Client: How does a nanobody grip a site that mixes a polar, charged loop with greasy patches on strands and a helix? The target is a ribosomal protein L14e domain-containing protein from Brassicaceae.

Target: MGFKRYVEIGRVALVNYGEDHGKLVVIVDVVDQNRALVDAPDMERIQMNFKRLSLTDIVIDINRVPKKKALIEAMEKAGECCVM

Starting nanobody: EVQLVESGGGLVQPGGSLRLSCTTSTSLSKINAMGWYRQAPGKQRELVASILSNGNTNYADSMKGRFTISRDNARNTVFLEMNNLTTEDTAVYYCNARESSLSRPSIDYWGQGTQVTVSS

Backbone model:
């Protein structure tokens, strides 16, 4: 099975820099060529330059710009899945 | 639950070098970021360096070129090599491990700290 890592809605990424470095976030929107809107349970939803992110193989099933509760539920379901 | 044990601190002359070590009770492959923070008397704890599970590193601007973070997965150990030390580097250095998952908020674990003193 081949994996290709694109910037897309639901893509899980690792934050490379800043106060949130080492945290997993989910791309919930693509703002422009350089920036995504990211979110996670323990941070505020913020815009972040793609250079500050390392994409993972994990993509979760969400709508664009979901409400925080819906995002958390989707992340919990994906975290319960044992394989990536 | 993740236990961190720092070592390698001590007294050193200005211009000298030290190597700090931090050994974890769990596999480094389960930890998203390992890092070193320091706190000097009367100051807030500040990031010195961190290394992510993917190998990417972060350094505070004031440490650039002088400090190097690295890791040894076989020993579950993270190192901080400190060169060209000055009295301003005197502080307690803390090891940090950050676990992050899809199903839970991130958790930071801290060591007890190791004293580094730079004095002529």
């Amino acid at each position: 099975m081949g994996f290709k890592r694109y910037v897309e809605i639901g893509r899980v990424a690792l934050v490379n820099y800043g106060e949130d470095h080492g945290k997993l976030v989910v791309i919930v929107d693509v703002v422009d060529q350089n920036r995504a809107l990211v979110d996670a349970p323990d941070m505020e939803r913020i815009q972040m330059n793609f250079k500050r992110l390392s994409l993972t193989d994990i993509v979760i099933d969400i709508n664009r710009v979901p409400k925080k509760k819906a995002l958390i539920e989707a992340m919990e379901k994906a975290g319960e899945c044992c394989v990536m | 639950e993740v236990q961190l044990v720092e070592s390698g601190g001590g007294l050193v002359q200005p211009g000298g070098s030290l190597r700090l070590s931090c050994t974890t009770s769990t596999s480094l492959s389960k930890i998203n970021a390992m890092g070193w923070y320091r706190q000097a008397p009367g100051k807030q704890r500040e990031l010195v360096a961190s290394i992510l599970s993917n190998g990417n590193t972060n350094y505070a601007d004031s440490m650039k070129g002088r400090f190097t973070i690295s890791r040894d997965n076989a020993r579950n150990t993270v190192f901080l090599e400190m060169n060209n030390l000055t009295t301003e580097d005197t502080a307690v250095y803390y090891c940090n491990a950050r676990e992050s998952s899809l199903s839970r908020p991130s958790i930071d674990y801290w060591g007890q700290g190791t004293q580094v003193t730079v004095s002529s």

Consultant: It has to satisfy polar groups that lose their water on contact while fitting the nonpolar surface nearby. Every structure and outcome here comes from computation, with no laboratory measurement behind it. Numbering runs sequentially along each chain, without an antibody scheme, and edits always belong to the binder.

Client: Take L52Q in CDR2, where leucine rests against the target's L14, N16 and H21.

Consultant: Predicted binding is weaker, and no reliable pose emerges. Glutamine is longer and more flexible, so it may fit this spot poorly.

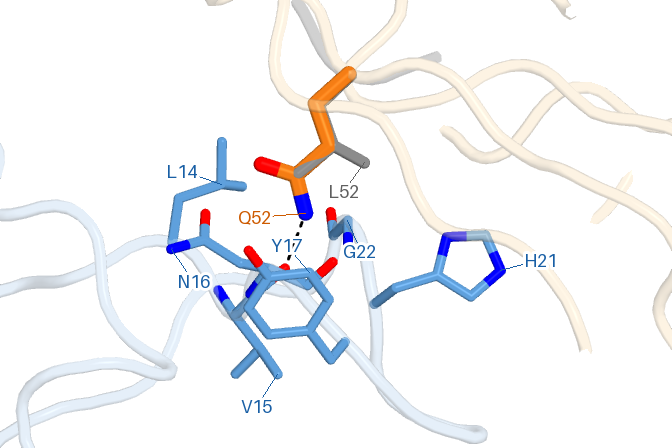
L52Q beside target L14, N16 and H21, with the old side chain gray, the new one orange and target residues blue. Here and below, any dashes link polar atoms that lie close in one sampled model; some don't hold up in repeat predictions, and the text doesn't count them.

Client: What about L52A+R98K? In CDR3, R98 hydrogen-bonds to the backbone of target E19 and H21 and lies against G22 and K23.

Consultant: It ranks lower, with its placement uncertain. Alanine offers less packing surface, and lysine lacks arginine's fan of hydrogen-bond donors. Either could be responsible.

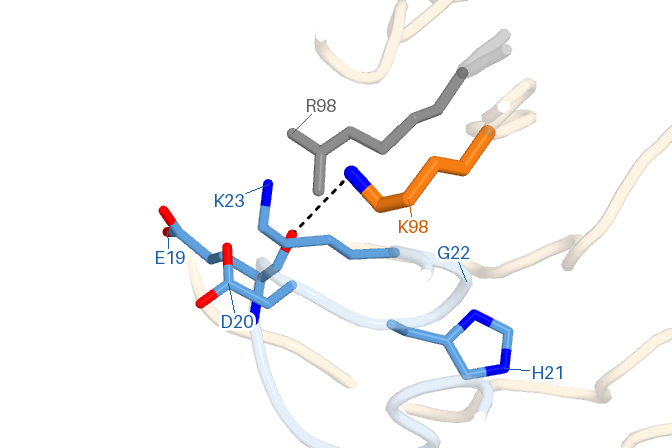
R98K near target E19, H21, G22 and K23.

Client: And L102F? This CDR3 leucine sits among target V12, I58, M75, A78 and G79.

Consultant: The rank is essentially unchanged, so leucine stays. Phenylalanine keeps those contacts and reaches target I60, suggesting a hydrophobic patch with room to spare.

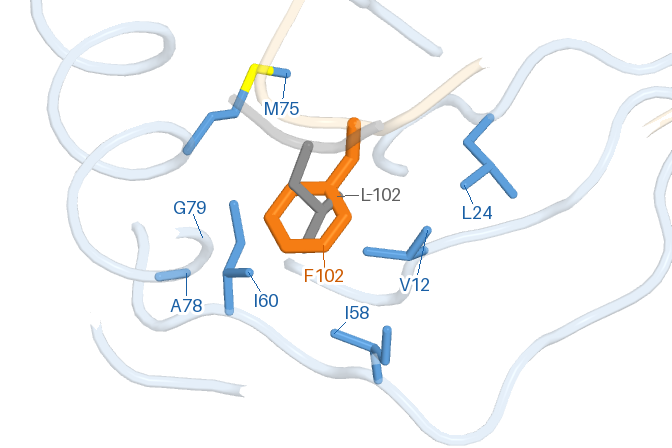
L102F among target V12, I58, I60, M75 and A78.

Client: How does N32T+L52D fare? N32 in CDR1 touches target G22, and L52 meets L14, N16 and H21.

Consultant: This variant ranks higher and becomes the current lead. T32 adds a hydrogen bond to the target's G22 backbone, while D52 bonds to H21 and still touches L14. The new bonds plausibly outweigh losses at binder L47, N54 and N56, though the credit can't be divided between the edits.

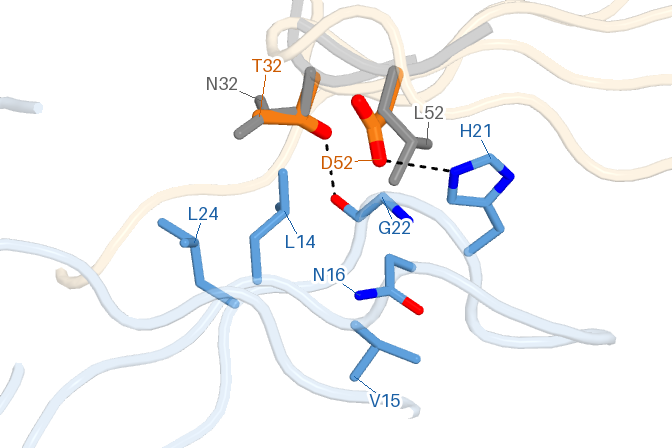
N32T+L52D beside target L14, H21 and G22.

Client: Suppose L102F goes into this new background, where leucine still occupies the target patch around V12, I58 and M75.

Consultant: The predicted effect is neutral, and the edit is left out. The ring again reaches target I60, but extra contact need not mean a better interface.

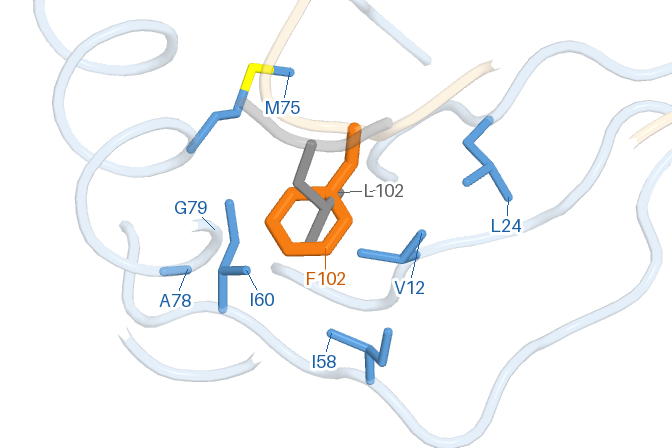
L102F with target V12, I58, I60 and M75.

Client: What does D52E do? The aspartate touches target L14 and bonds to H21.

Consultant: It ranks far worse, and the model cannot place the binder with confidence. The charge is the same, so the extra methylene probably pushes the carboxylate out of position.

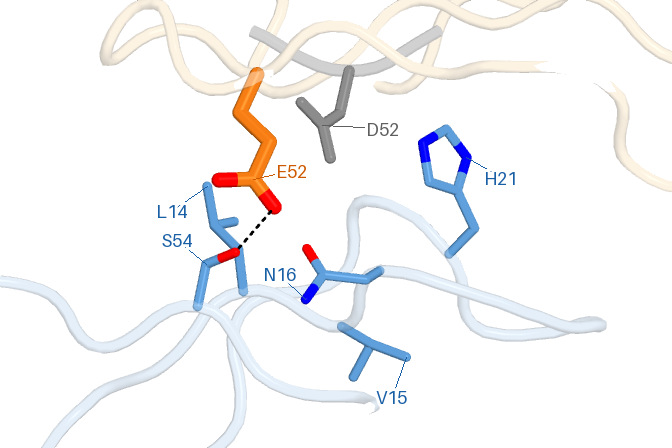
D52E near target L14, N16 and H21.

Client: Consider D52R+S106A. Besides D52's contacts with target L14 and H21, this involves CDR3's S106, which bonds to target D42 through side chain and backbone.

Consultant: Predicted binding is much weaker, without a dependable pose. A long, positive arginine could crowd position 52, and alanine removes a hydroxyl facing the target's D42. Their effects can't be separated.

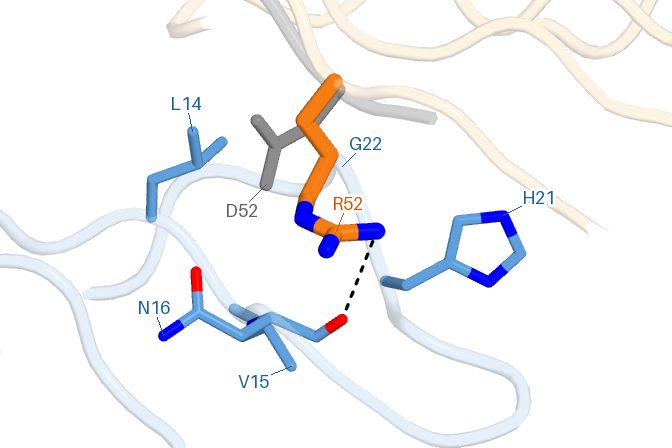
D52R near target L14, N16 and H21.

Client: How about N56I+S106T? N56 in CDR2 touches target N16 and bonds to S54, while S106 holds D42.

Consultant: The predicted effect is positive, and both edits enter the current lead. I56 lies against target N16, and its backbone bonds to H21. T106 keeps the D42 bonds and touches target K23, while binder S100 gains contact with L24. Closer packing at either site could explain it.

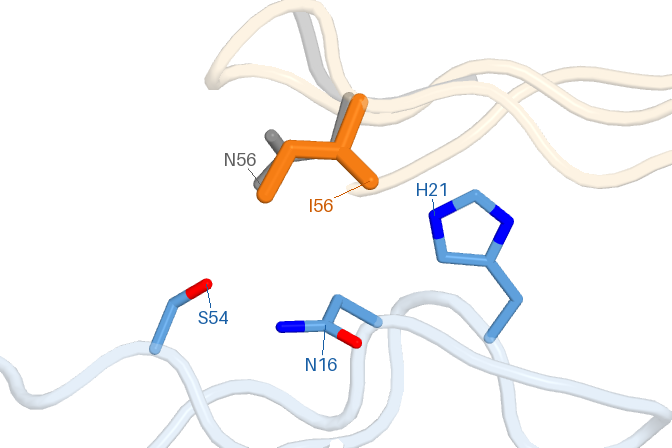
N56I beside target N16, H21 and S54.

Client: What if T106S reverses one of those edits? Threonine touches target K23 and bonds to D42.

Consultant: The rank hardly moves, and T106 stays. Serine keeps the same partners, although binder S100 loses its packing against target L24. The methyl seems dispensable, which points to N56I as the source of the previous gain.

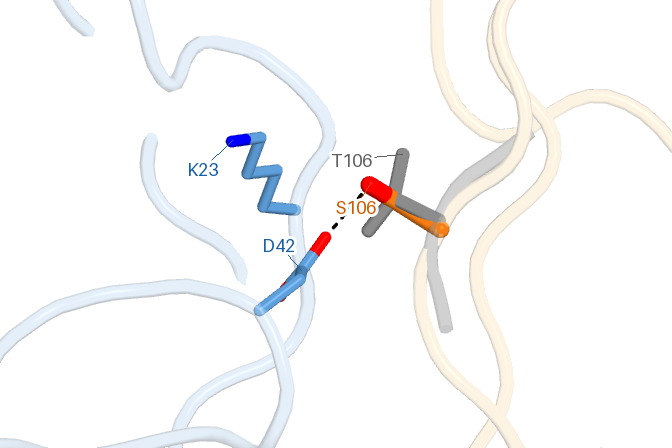
T106S with target K23 and D42.

Client: And R98P, replacing the arginine that bonds to the target backbone at E19 and H21?

Consultant: That is predicted to be very harmful, leaving no trustworthy pose. Proline cannot donate those hydrogen bonds, and its ring may also distort the base of CDR3.

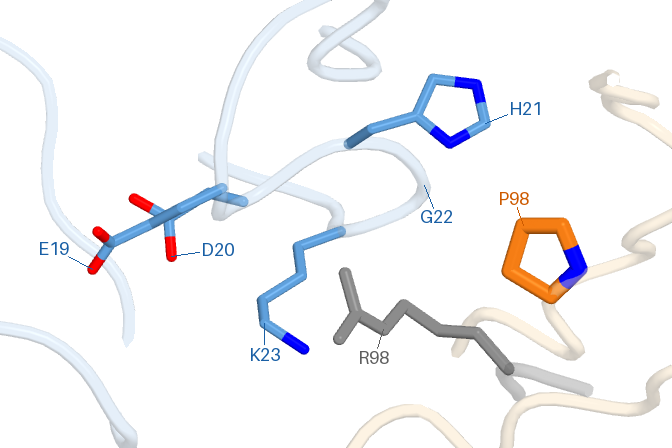
R98P near target E19, H21, G22 and K23.

Client: Where does S100K+T106I land? S100 in CDR3 touches target K23 and L24 and bonds to the L24 backbone; T106 meets K23 and D42.

Consultant: Lower than the current lead. K100 only grazes target L24 and V83, and I106 keeps the backbone bond to D42 but loses the side-chain one. Binder S103 now touches target E76. Losing the hydroxyls, or putting lysine near the target's K23, could account for the drop.

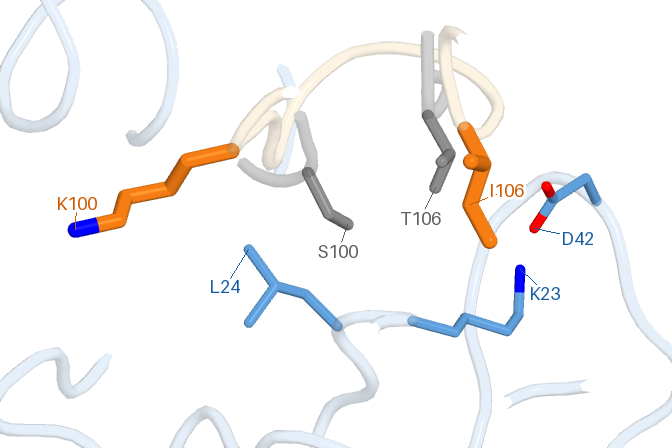
S100K+T106I with target K23, L24 and D42, the old binder laid onto the new pose.

Client: What about A33S in CDR1? Alanine only brushes target H21 and G22.

Consultant: It is predicted to be harmless but brings no gain, so it isn't kept. Serine bonds to the target's H21 backbone, perhaps only repaying the cost of taking its hydroxyl out of water.

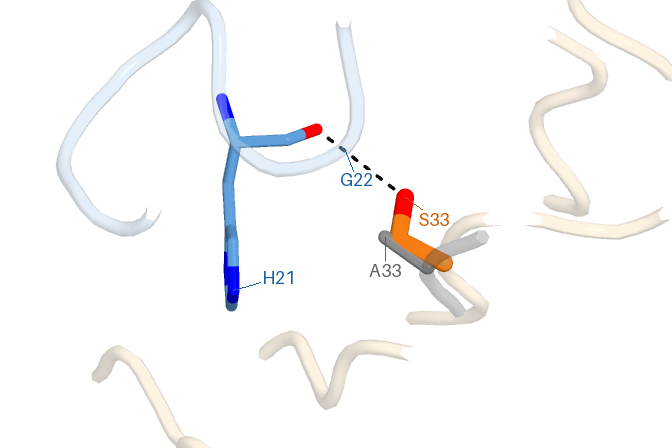
A33S beside target H21 and G22.

Client: And T32I? Threonine touches target L14 and G22 and bonds to the G22 backbone.

Consultant: The predicted effect is negative. Isoleucine preserves the packing but cannot make that bond. Binder S100 also shifts, giving up target K23 and its L24 bond for a bond to G22. The threonine hydroxyl therefore seems to help hold this arrangement together.

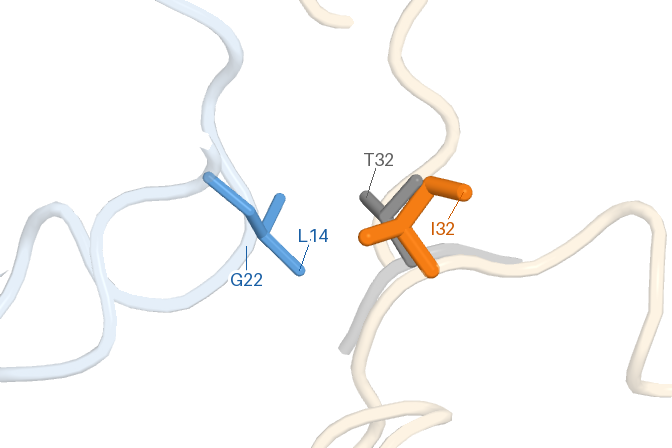
T32I beside target L14 and G22.

Client: How does S50T+L102Y do? S50 in CDR2 touches and bonds to target H21, and L102 here contacts V12, I58, M75, A78 and M84.

Consultant: It ranks about level, and neither edit is adopted. T50 retains the H21 contacts. Y102 gains target I60, G79 and a bond to the A78 backbone, but leaves M75 and M84, which looks like an even trade.

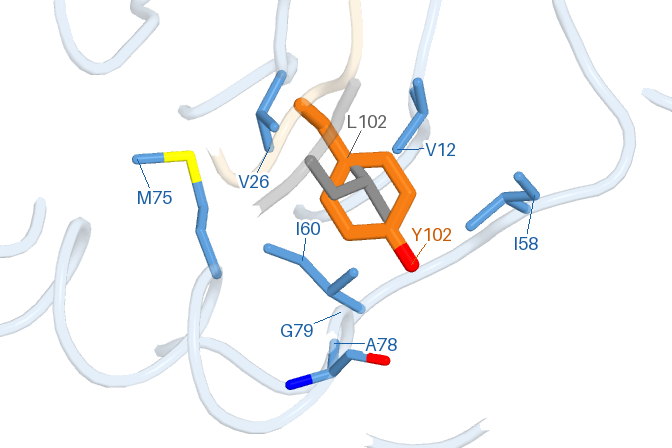
L102Y among target V12, I58, I60, A78 and G79.

Client: Then S50T+R98H? S50 engages target H21, and R98 the backbone of E19 and H21.

Consultant: The rank falls sharply, and the pose is unresolved. Since the previous variant tolerates S50T, R98H is the likelier cause. Histidine is probably too short to reach the backbone groups that arginine holds.

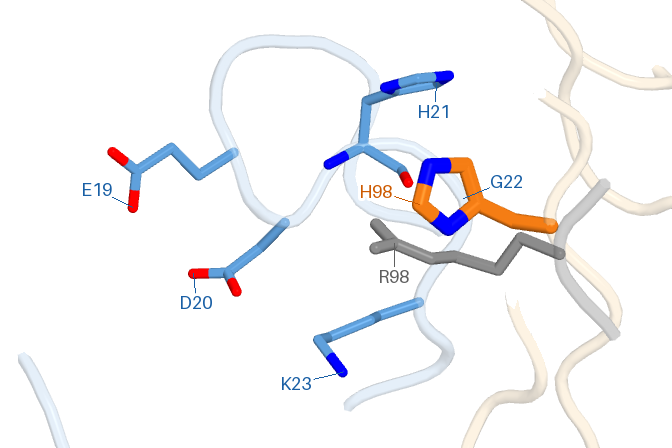
R98H near target E19, H21, G22 and K23.

Client: What happens with D52I+T106S? D52 touches target L14 and bonds to H21; T106 meets K23 and D42.

Consultant: Predicted binding is about the same, so the current lead stands. S106 keeps its partners, and I52 touches L14 and H21 without the hydrogen bond. Binder I56 also loses its H21 bond, but binder N54 gains bonds to target N16 and S54, possibly compensating.

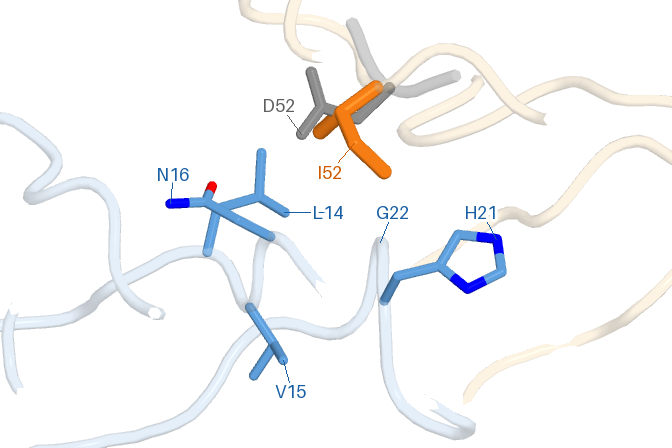
D52I beside target L14, N16 and H21.

Client: And D52I+S100A, changing that aspartate by target L14 and H21 along with the serine at K23 and L24?

Consultant: There is no clear change in rank, and neither is carried forward. I52 packs against target L14, N16 and H21, while A100 only touches L24. CDR2 rearranges much as before, and binder L47 regains H21. Position 52 apparently needs no charge, and the hydroxyl at 100 seems expendable in this pairing.

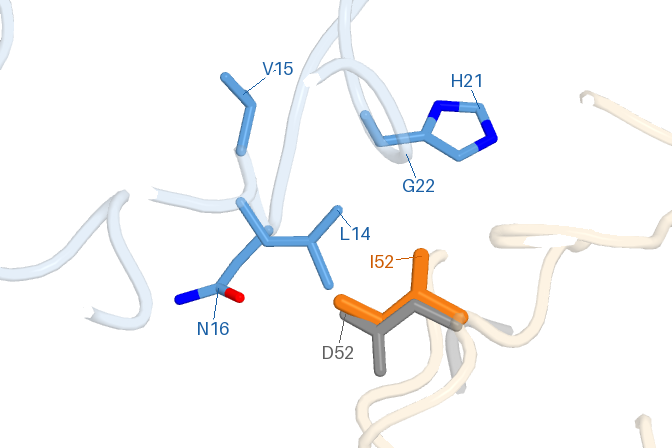
D52I with target L14, N16, H21 and G22.

Client: What about N58Q in CDR2? The asparagine bonds to the backbone of target G18.

Consultant: Predicted binding is stronger, making this the current lead. Glutamine keeps the G18 bond, adds one to target H21, and lies along Y17, G18 and H21. Its extra length likely lets the amide bridge the loop.

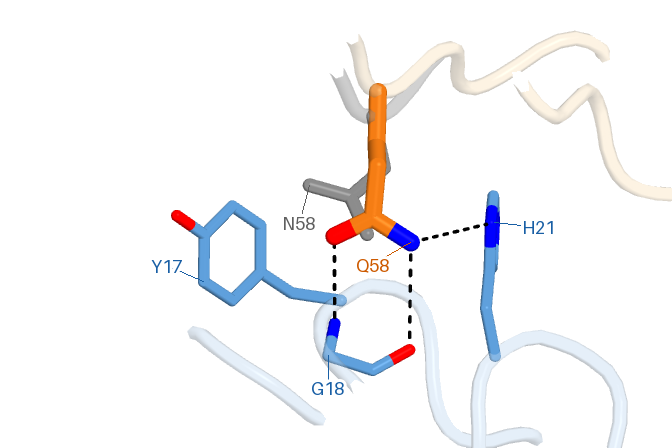
N58Q beside target Y17, G18 and H21.

Client: Which design is best overall?

Consultant: That one, carrying N32T+L52D+N56I+N58Q+S106T. It ranks far better than the start, though its predicted interface is only moderately confident.

Final nanobody: EVQLVESGGGLVQPGGSLRLSCTTSTSLSKITAMGWYRQAPGKQRELVASIDSNGITQYADSMKGRFTISRDNARNTVFLEMNNLTTEDTAVYYCNARESSLSRPTIDYWGQGTQVTVSS

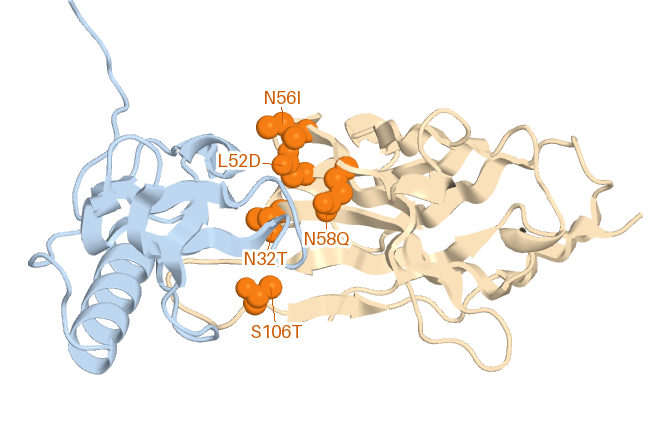
The final complex, with the target pale blue, the binder pale orange and side chains that differ from the start as orange spheres.

Client: So what does this target want from a binder?

Consultant: The predictions favor hydrogen bonds around the target's G18 to G22 stretch, especially H21. On the binder, that means arginine at 98 and threonine at 32 for the target backbone, glutamine at 58 to span G18 and H21, and a small hydroxyl at 50. Position 52 suits a compact, branched side chain such as aspartate or isoleucine, and 56 favors isoleucine against target N16.

Further along CDR3, the predictions favor a small residue at 100, serine or threonine at 106 facing target D42, and leucine or an aromatic ring at 102 for the hydrophobic patch, where extra bulk brings no gain.

They argue against long side chains at 52, replacing R98, isoleucine at 32, and lysine at 100 combined with isoleucine at 106.